Designing a nanobody against a Ruegeria DUF2141 protein

The surface this nanobody covers is a patch of strands and neighboring loops, with a mix of hydrophobic and charged side chains. It belongs to a DUF2141 domain-containing protein from Ruegeria. All structures and binding changes described here are computational predictions, not experimental observations.

Target sequence: MIKTAFFAGLMALAASQATAGDIQIDITGVDAGRGGVIHVLAFDDKTAFDQSQMAKIVGYAKIPASGSTVSGTLENQKPGQLAIMIHHDQNDNGQFEMKGPIPQEGWAYSKGAGVRSLPAFEDAAIEYDGNTSSLGLKMNYAN

Starting nanobody: DVQLQASGGGSVQAGGSLRLSCVASQNFKRMLPWGWYRQVPGSQRERVALIFGQASAYAGSVEGRFTISRDNAKNSIYLQMNNLKPEDSAVYYCRAFDSDSYWGQGTQVTVSS

Modelled complex:
């Protein structure tokens, strides 16, 4: 019995651009008294996320730390897996303050990952469908 | 007003080199992503290089041939383009990630075979 499963011409992949959409990011638990800004970074690649390869982000927003709840938008995000990392840069100096064993600034990850340890991509990744949507994250502080 | 001026484009033969420059009217912020993008007419704009803090990354099609760098004292980023190929022909733009400003005219790079 021969299994004849040759489909020539199955390819329509290149004609279908991925639909892209905006994701509103709502951040709660922000300590506005610390000042500064909040960086929102999106990754769609496991290696880039796991190794903090910041130049391989696919989305970015910078949000003033102006209240206990703040919002920003990740624009034009393609469907697929997406992990979101948030950093409260209290000095607005453009540096991650990760000196020593204790984080010095606020952080959050999608799906509430990373509260007790650095998450892997799989711990934080959501499945984004390409539609306009919103996502809530809660800021964490060690001090 | 922040203005971004990209320059250094031109015509070269395949295998040649060009260096693009982009200067901003204000100081670059280290934790703001800055990048080079390119667009061929009729295609979507693509990111070819990004610098963010101490990190840089490249599109696969240019990795090993292009180098992005930043000089904070001159408020400039650069794109060194080596071993240019005809498919590198495009209008090149520089832009920060969070900028909604006009992309500007860009700088034309034309690589002939």
């Amino acid at each position: 019995m021969i299994k004849t499963a040759f489909f020539a011409g199955l390819m329509a992949l290149a004609a279908s651009q991925a639909t892209a959409g905006d994701i509103q990011i709502d951040i709660t638990g922000v300590d506005a008294g610390r000042g500064g800004v909040i960086h929102v970074l999106a990754f769609d690649d496991k290696t880039a996320f796991d190794q903090s390869q910041m130049a391989k982000i696919v989305g970015y927003a910078k949000i003033p730390a102006s209240g206990s709840t703040v919002s920003g938008t990740l624009e034009n995000q393609k469907p697929g897996q997406l992990a979101i990392m948030i950093h409260h840069d209290q000095n607005d100096n453009g540096q991650f303050e990760m000196k020593g064993p204790i984080p010095q600034e606020g952080w959050a990850y999608s799906k509430g990952a990373g509260v007790r340890s650095l998450p892997a991509f799989e711990d934080a990744a959501i499945e984004y469908d390409g539609n306009t949507s919103s996502l809530g994250l809660k800021m964490n502080y060690a001090n | 007003d922040v203005q971004l001026q990209a320059s250094g484009g031109g015509s070269v033969q395949a295998g040649g080199s060009l260096r693009l420059s982009c200067v901003a009217s204000q100081n670059f912020k280290r934790m703001l992503p800055w990048g080079w993008y390119r667009q061929v007419p009729g295609s979507q704009r693509e990111r070819v290089a990004l610098i963010f803090g101490q990190a840089s990354a490249y599109a696969g099609s240019v990795e090993g041939r292009f180098t992005i760098s930043r000089d904070n004292a001159k408020n400039s980023i650069y794109l060194q383009m080596n071993n240019l190929k005809p498919e590198d022909s495009a209008v090149y733009y520089c832009r920060a990630f969070d900028s909604d400003s006009y992309w500007g005219q860009g700088t034309q790079v034309t690589v002939s075979s």

Numbering runs sequentially along each chain and follows no antibody scheme. Every swap is in the nanobody, and each variant is compared with the parent sequence, the best design up to that point.

1. Problem: In CDR1, R30 hydrogen-bonds to the backbone of target N93, and L32 rests on target Y60. In CDR2, L50 touches target A55, and F52 lies against target L41, M54, I57 and Y60. What follows from R to T at position 30, L to I at 32, L to V at 50 and F to M at 52? Solution: Predicted affinity is much lower. The model finds no reliable binding arrangement, and no single swap can be blamed.

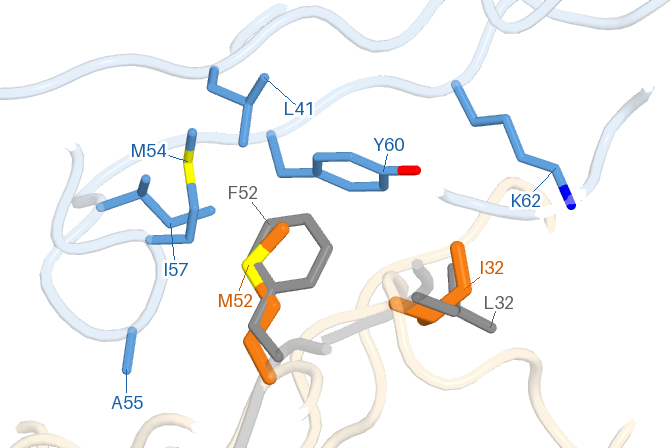
F to M at 52 and L to I at 32 near target L41, M54, I57 and Y60, with old side chains gray, new ones orange and target residues blue. These views use one predicted model apiece and draw its polar contacts as dashes; only those that persist from model to model count as bonds in the text.

2. Problem: What about R to K at position 30 alone, changing the residue that bonds to target N93? Solution: This is predicted to be very damaging, and the binder's placement becomes uncertain. Lysine keeps the charge, so arginine's reach or bonding geometry may matter in this particular parent sequence.

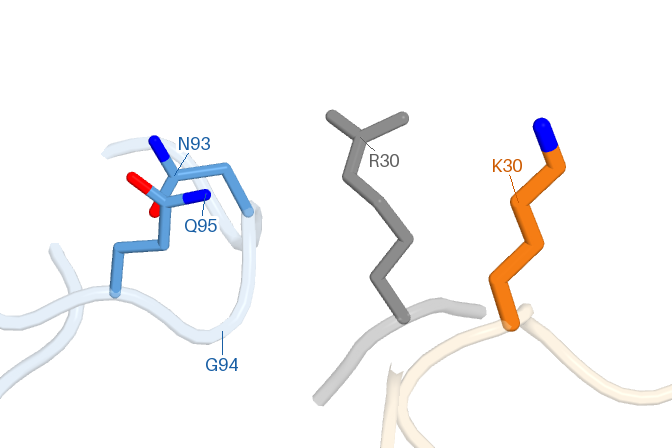
R to K at 30, beside target N93, G94 and Q95.

3. Problem: In CDR2, the binder's A55 grazes the target's A55, while binder A57 sits against target A55 and K56. How do A to E at position 55 and A to D at 57 fare? Solution: They are predicted to improve binding greatly, and this becomes the parent sequence. E55 lies against target Q53 and M54 and hydrogen-bonds to the backbone of M54 and A55. D57 keeps its position's contacts and adds a salt bridge to target K56. These polar links plausibly outweigh binder L32 losing touch with target Y60.

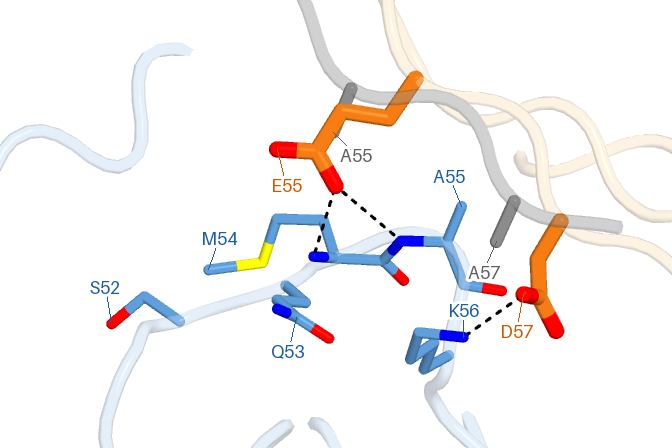
A to E at 55 and A to D at 57, along target S52 to K56.

4. Problem: With E55 bonded to the target backbone at M54 and A55, what does E to T at position 55 do? Solution: Predicted affinity falls sharply. Threonine only brushes those residues, probably because it is too short to make glutamate's hydrogen bonds.

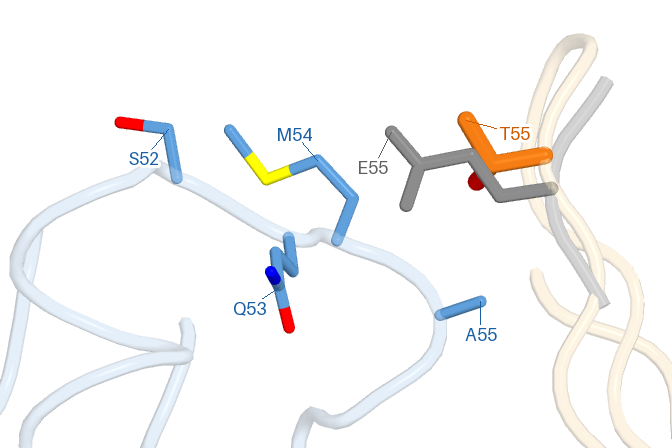
E to T at 55, facing target S52 to A55.

5. Problem: P33 in CDR1 leans on target Y60. What is the effect of P to S at position 33? Solution: The swap is predicted to impair binding severely, with no convincing complex. A small polar side chain may be a poor partner for the tyrosine ring.

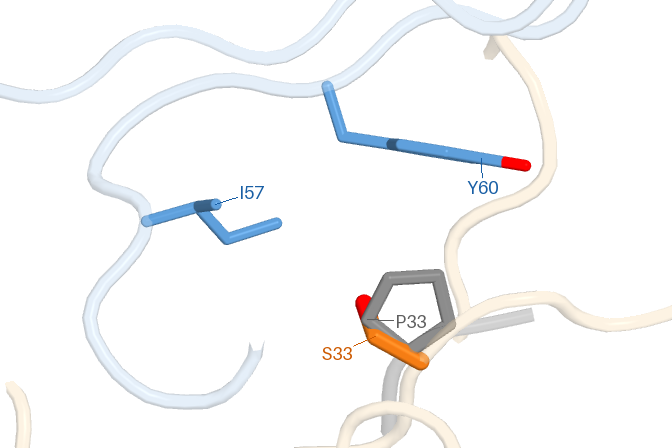
P to S at 33 near target I57 and Y60, with the variant overlaid on the earlier pose.

6. Problem: F97 in CDR3 covers target I57, V58, G59 and Y60. How does F to M at position 97 compare? Solution: It is predicted to be advantageous and is carried forward. M97 keeps all those partners except V58, and binder D98 now reaches target Y60. A flexible hydrophobic chain may settle here more easily than a ring.

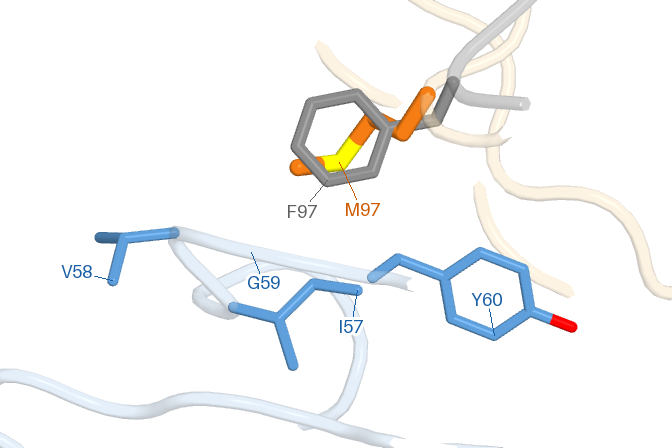
F to M at 97, against target I57 to Y60.

7. Problem: S101 in CDR3 hardly meets target E75. Does S to T at position 101 matter? Solution: It is predicted to be tolerated, with about the same binding, so the parent sequence stays. Threonine is just as peripheral.

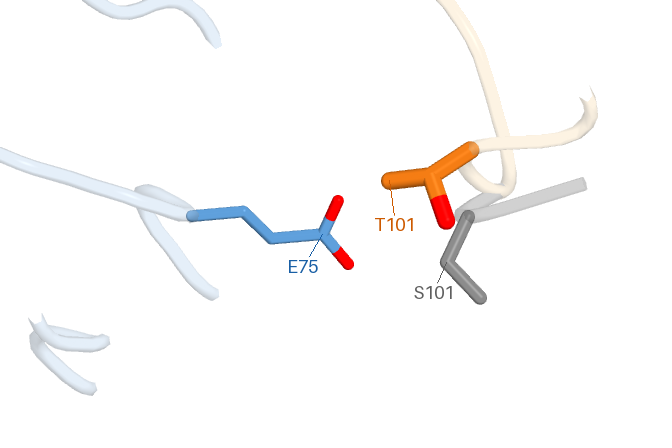
S to T at 101, near target E75.

8. Problem: D57 touches target A55 and pairs with K56, while M97 contacts target I57, G59 and Y60. What happens with D to G at position 57 and M to Y at 97? Solution: Predicted affinity is far lower. The salt bridge disappears, Y97 retains only Y60, and binder D98 loses that tyrosine. Binder L50 and F52 pick up target I57 and A55, respectively, but apparently cannot compensate. Either swap could be responsible.

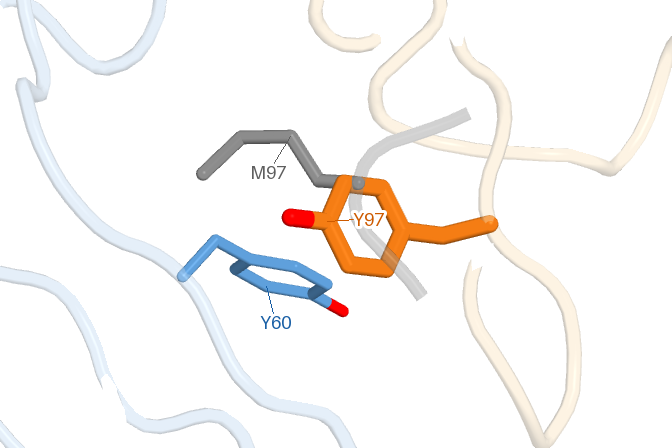
M to Y at 97 beside target Y60, with the old binder overlaid on the new pose.

9. Problem: P33 contacts target I57 and Y60, L50 rests on target A55, and S56 skims that same alanine. What comes of P to G at position 33, L to I at 50 and S to A at 56? Solution: The combination is predicted to be highly damaging, and the model cannot place the binder with confidence. Removing the side chain at 33 is one possible cause, though it is not isolated.

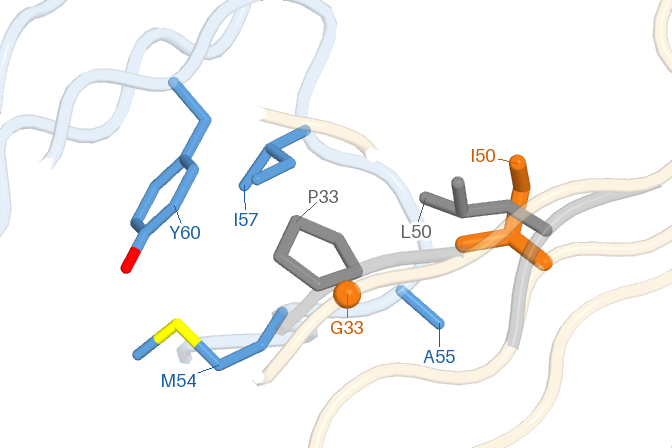
L to I at 50 and P to G at 33, near target M54, A55, I57 and Y60.

10. Problem: P33 sits on target I57 and Y60, W34 has no steady partner, and S99 and S101 graze target E75. How do P to V at position 33, W to F at 34, S to E at 99 and S to T at 101 fare? Solution: Predicted affinity is higher, and all four enter the parent sequence. V33 keeps Y60 and E99 meets target P64, while F34 and T101 remain marginal. Binder R30, L32 and F52 gain contacts with target D92, G94 and A55, respectively. Binder E55 leaves target Q53, M97 leaves G59, and R95 loses a salt bridge to E75. The benefit may come from this broad resettling.

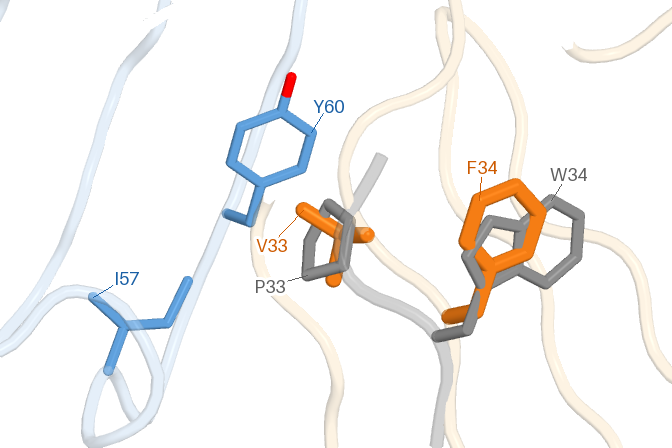
P to V at 33 and W to F at 34, with target I57 and Y60.

11. Problem: R30 forms a salt bridge and a hydrogen bond with target D92, F52 spans target L41, M54, A55, I57, Y60 and F96, and E99 touches target P64. What about R to I at position 30, F to L at 52 and E to M at 99? Solution: These swaps are predicted to impair binding heavily. I30 merely brushes target K62, L52 keeps only M54, I57 and F96, and M99 stays on P64. The lost charge pair and reduced hydrophobic coverage may both contribute.

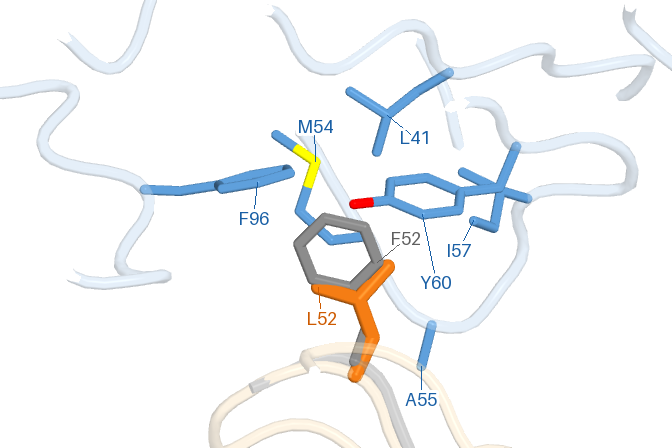
F to L at 52, among target L41, M54, I57, Y60 and F96.

12. Problem: In CDR1, R30 holds target D92, while F28 and M31 make no lasting target contact. What results from F to I at position 28, R to K at 30 and M to I at 31? Solution: The trio is predicted to be advantageous and becomes the parent sequence. K30 trades the D92 links for a hydrogen bond from its own backbone to target K62, and neither isoleucine has a steady partner. The contacts do not explain the gain. Given variant 2, the effect of lysine seems to depend on the surrounding sequence.

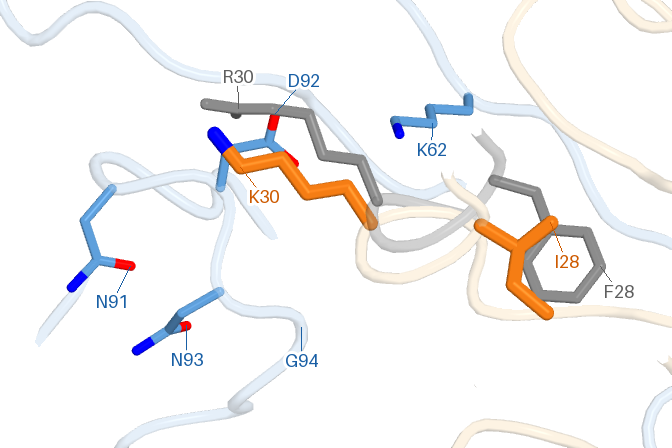
R to K at 30 and F to I at 28, near target K62 and N91 to G94.

13. Problem: L32 contacts target H39 and G94, L50 contacts target A55 and I57, D57 pairs with target K56, and T101 skims target E75. What follows from L to T at position 32, L to F at 50, D to N at 57 and T to V at 101? Solution: Predicted affinity drops steeply, and no dependable pose emerges. Losing the charge at 57 or crowding position 50 could contribute, but the effects cannot be separated.

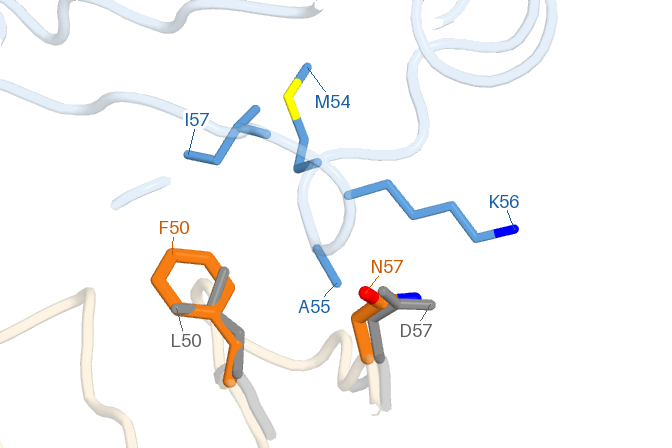
D to N at 57 and L to F at 50, along target M54 to I57.

14. Problem: K30 bonds to target K62, L32 touches target H39 and G94, F52 covers the hydrophobic patch around target M54, and S56 grazes target A55. How do K to Y at position 30, L to M at 32, F to I at 52 and S to I at 56 fare? Solution: They are predicted to be severely damaging, leaving the complex poorly defined. Losing the ring at 52 is a plausible but unproven cause.

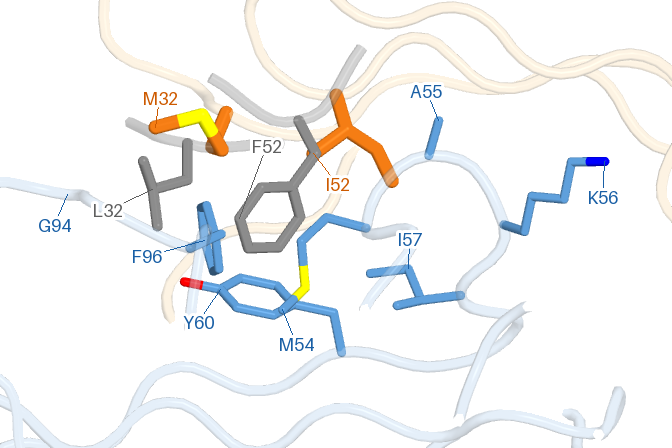
F to I at 52 and L to M at 32, near target M54, I57, Y60, G94 and F96.

15. Problem: F52 lies against target L41, M54, A55, I57 and Y60, E55 bonds to the target backbone at M54 and A55, and R95 in CDR3 barely reaches target E75. What happens with F to I at position 52, E to Q at 55 and R to L at 95? Solution: Predicted affinity is much lower. I52 retains only M54 and A55, Q55 bonds to the target backbone at S52 and M54, and L95 has no steady partner. Binder L32 gains target Y60 and F96, and D98 gains K62. The shrunken footprint at 52 is a likely contributor.

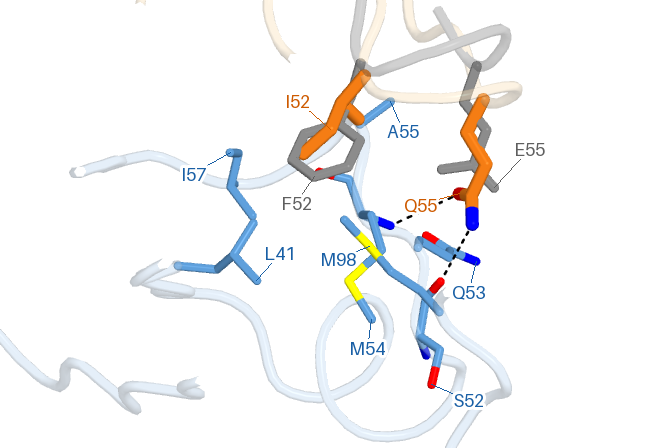
F to I at 52 and E to Q at 55, near target L41, S52 to A55 and I57.

The best design overall is variant 12, which also carries the swaps from variants 3, 6 and 10. Its predicted binding is far better than that of the starting nanobody, and its interface is modelled with confidence.

Final nanobody: DVQLQASGGGSVQAGGSLRLSCVASQNIKKILVFGWYRQVPGSQRERVALIFGQESDYAGSVEGRFTISRDNAKNSIYLQMNNLKPEDSAVYYCRAMDEDTYWGQGTQVTVSS

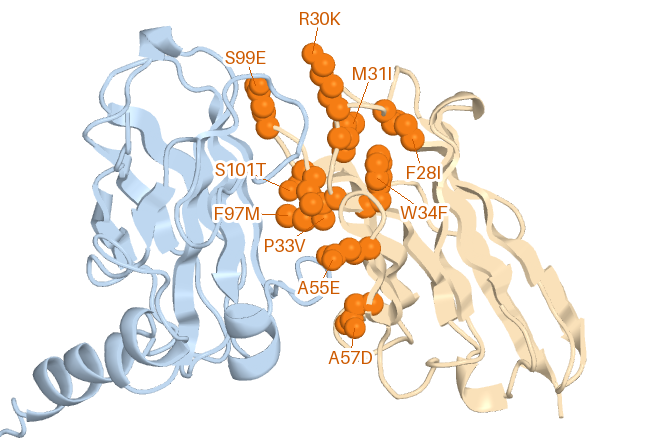
The final complex, with the target pale blue, the binder pale orange and side chains that differ from the start shown as orange spheres.

What does this target want? The predictions favor a hydrophobic center, with binder F52 across target L41, M54, A55, I57 and Y60. Around it, binder L50 meets target A55 and I57, V33 and M97 meet Y60, and L32 meets H39 and G94.

At the rim, they favor acidic side chains: a long glutamate at 55 to reach the target backbone, and aspartate at 57 to pair with target K56. Binder D98 forms a salt bridge with target K62, E99 rests on P64, and framework R47 bonds to the backbone of I57. Position 30 is basic in every parent sequence, with the choice of arginine or lysine depending on context.

The predictions argue against threonine at 55 and serine at 33, each tested alone. Replacing F52, L32 or L50, or removing the charge at 57, also looks risky, although those swaps only ever appear alongside others.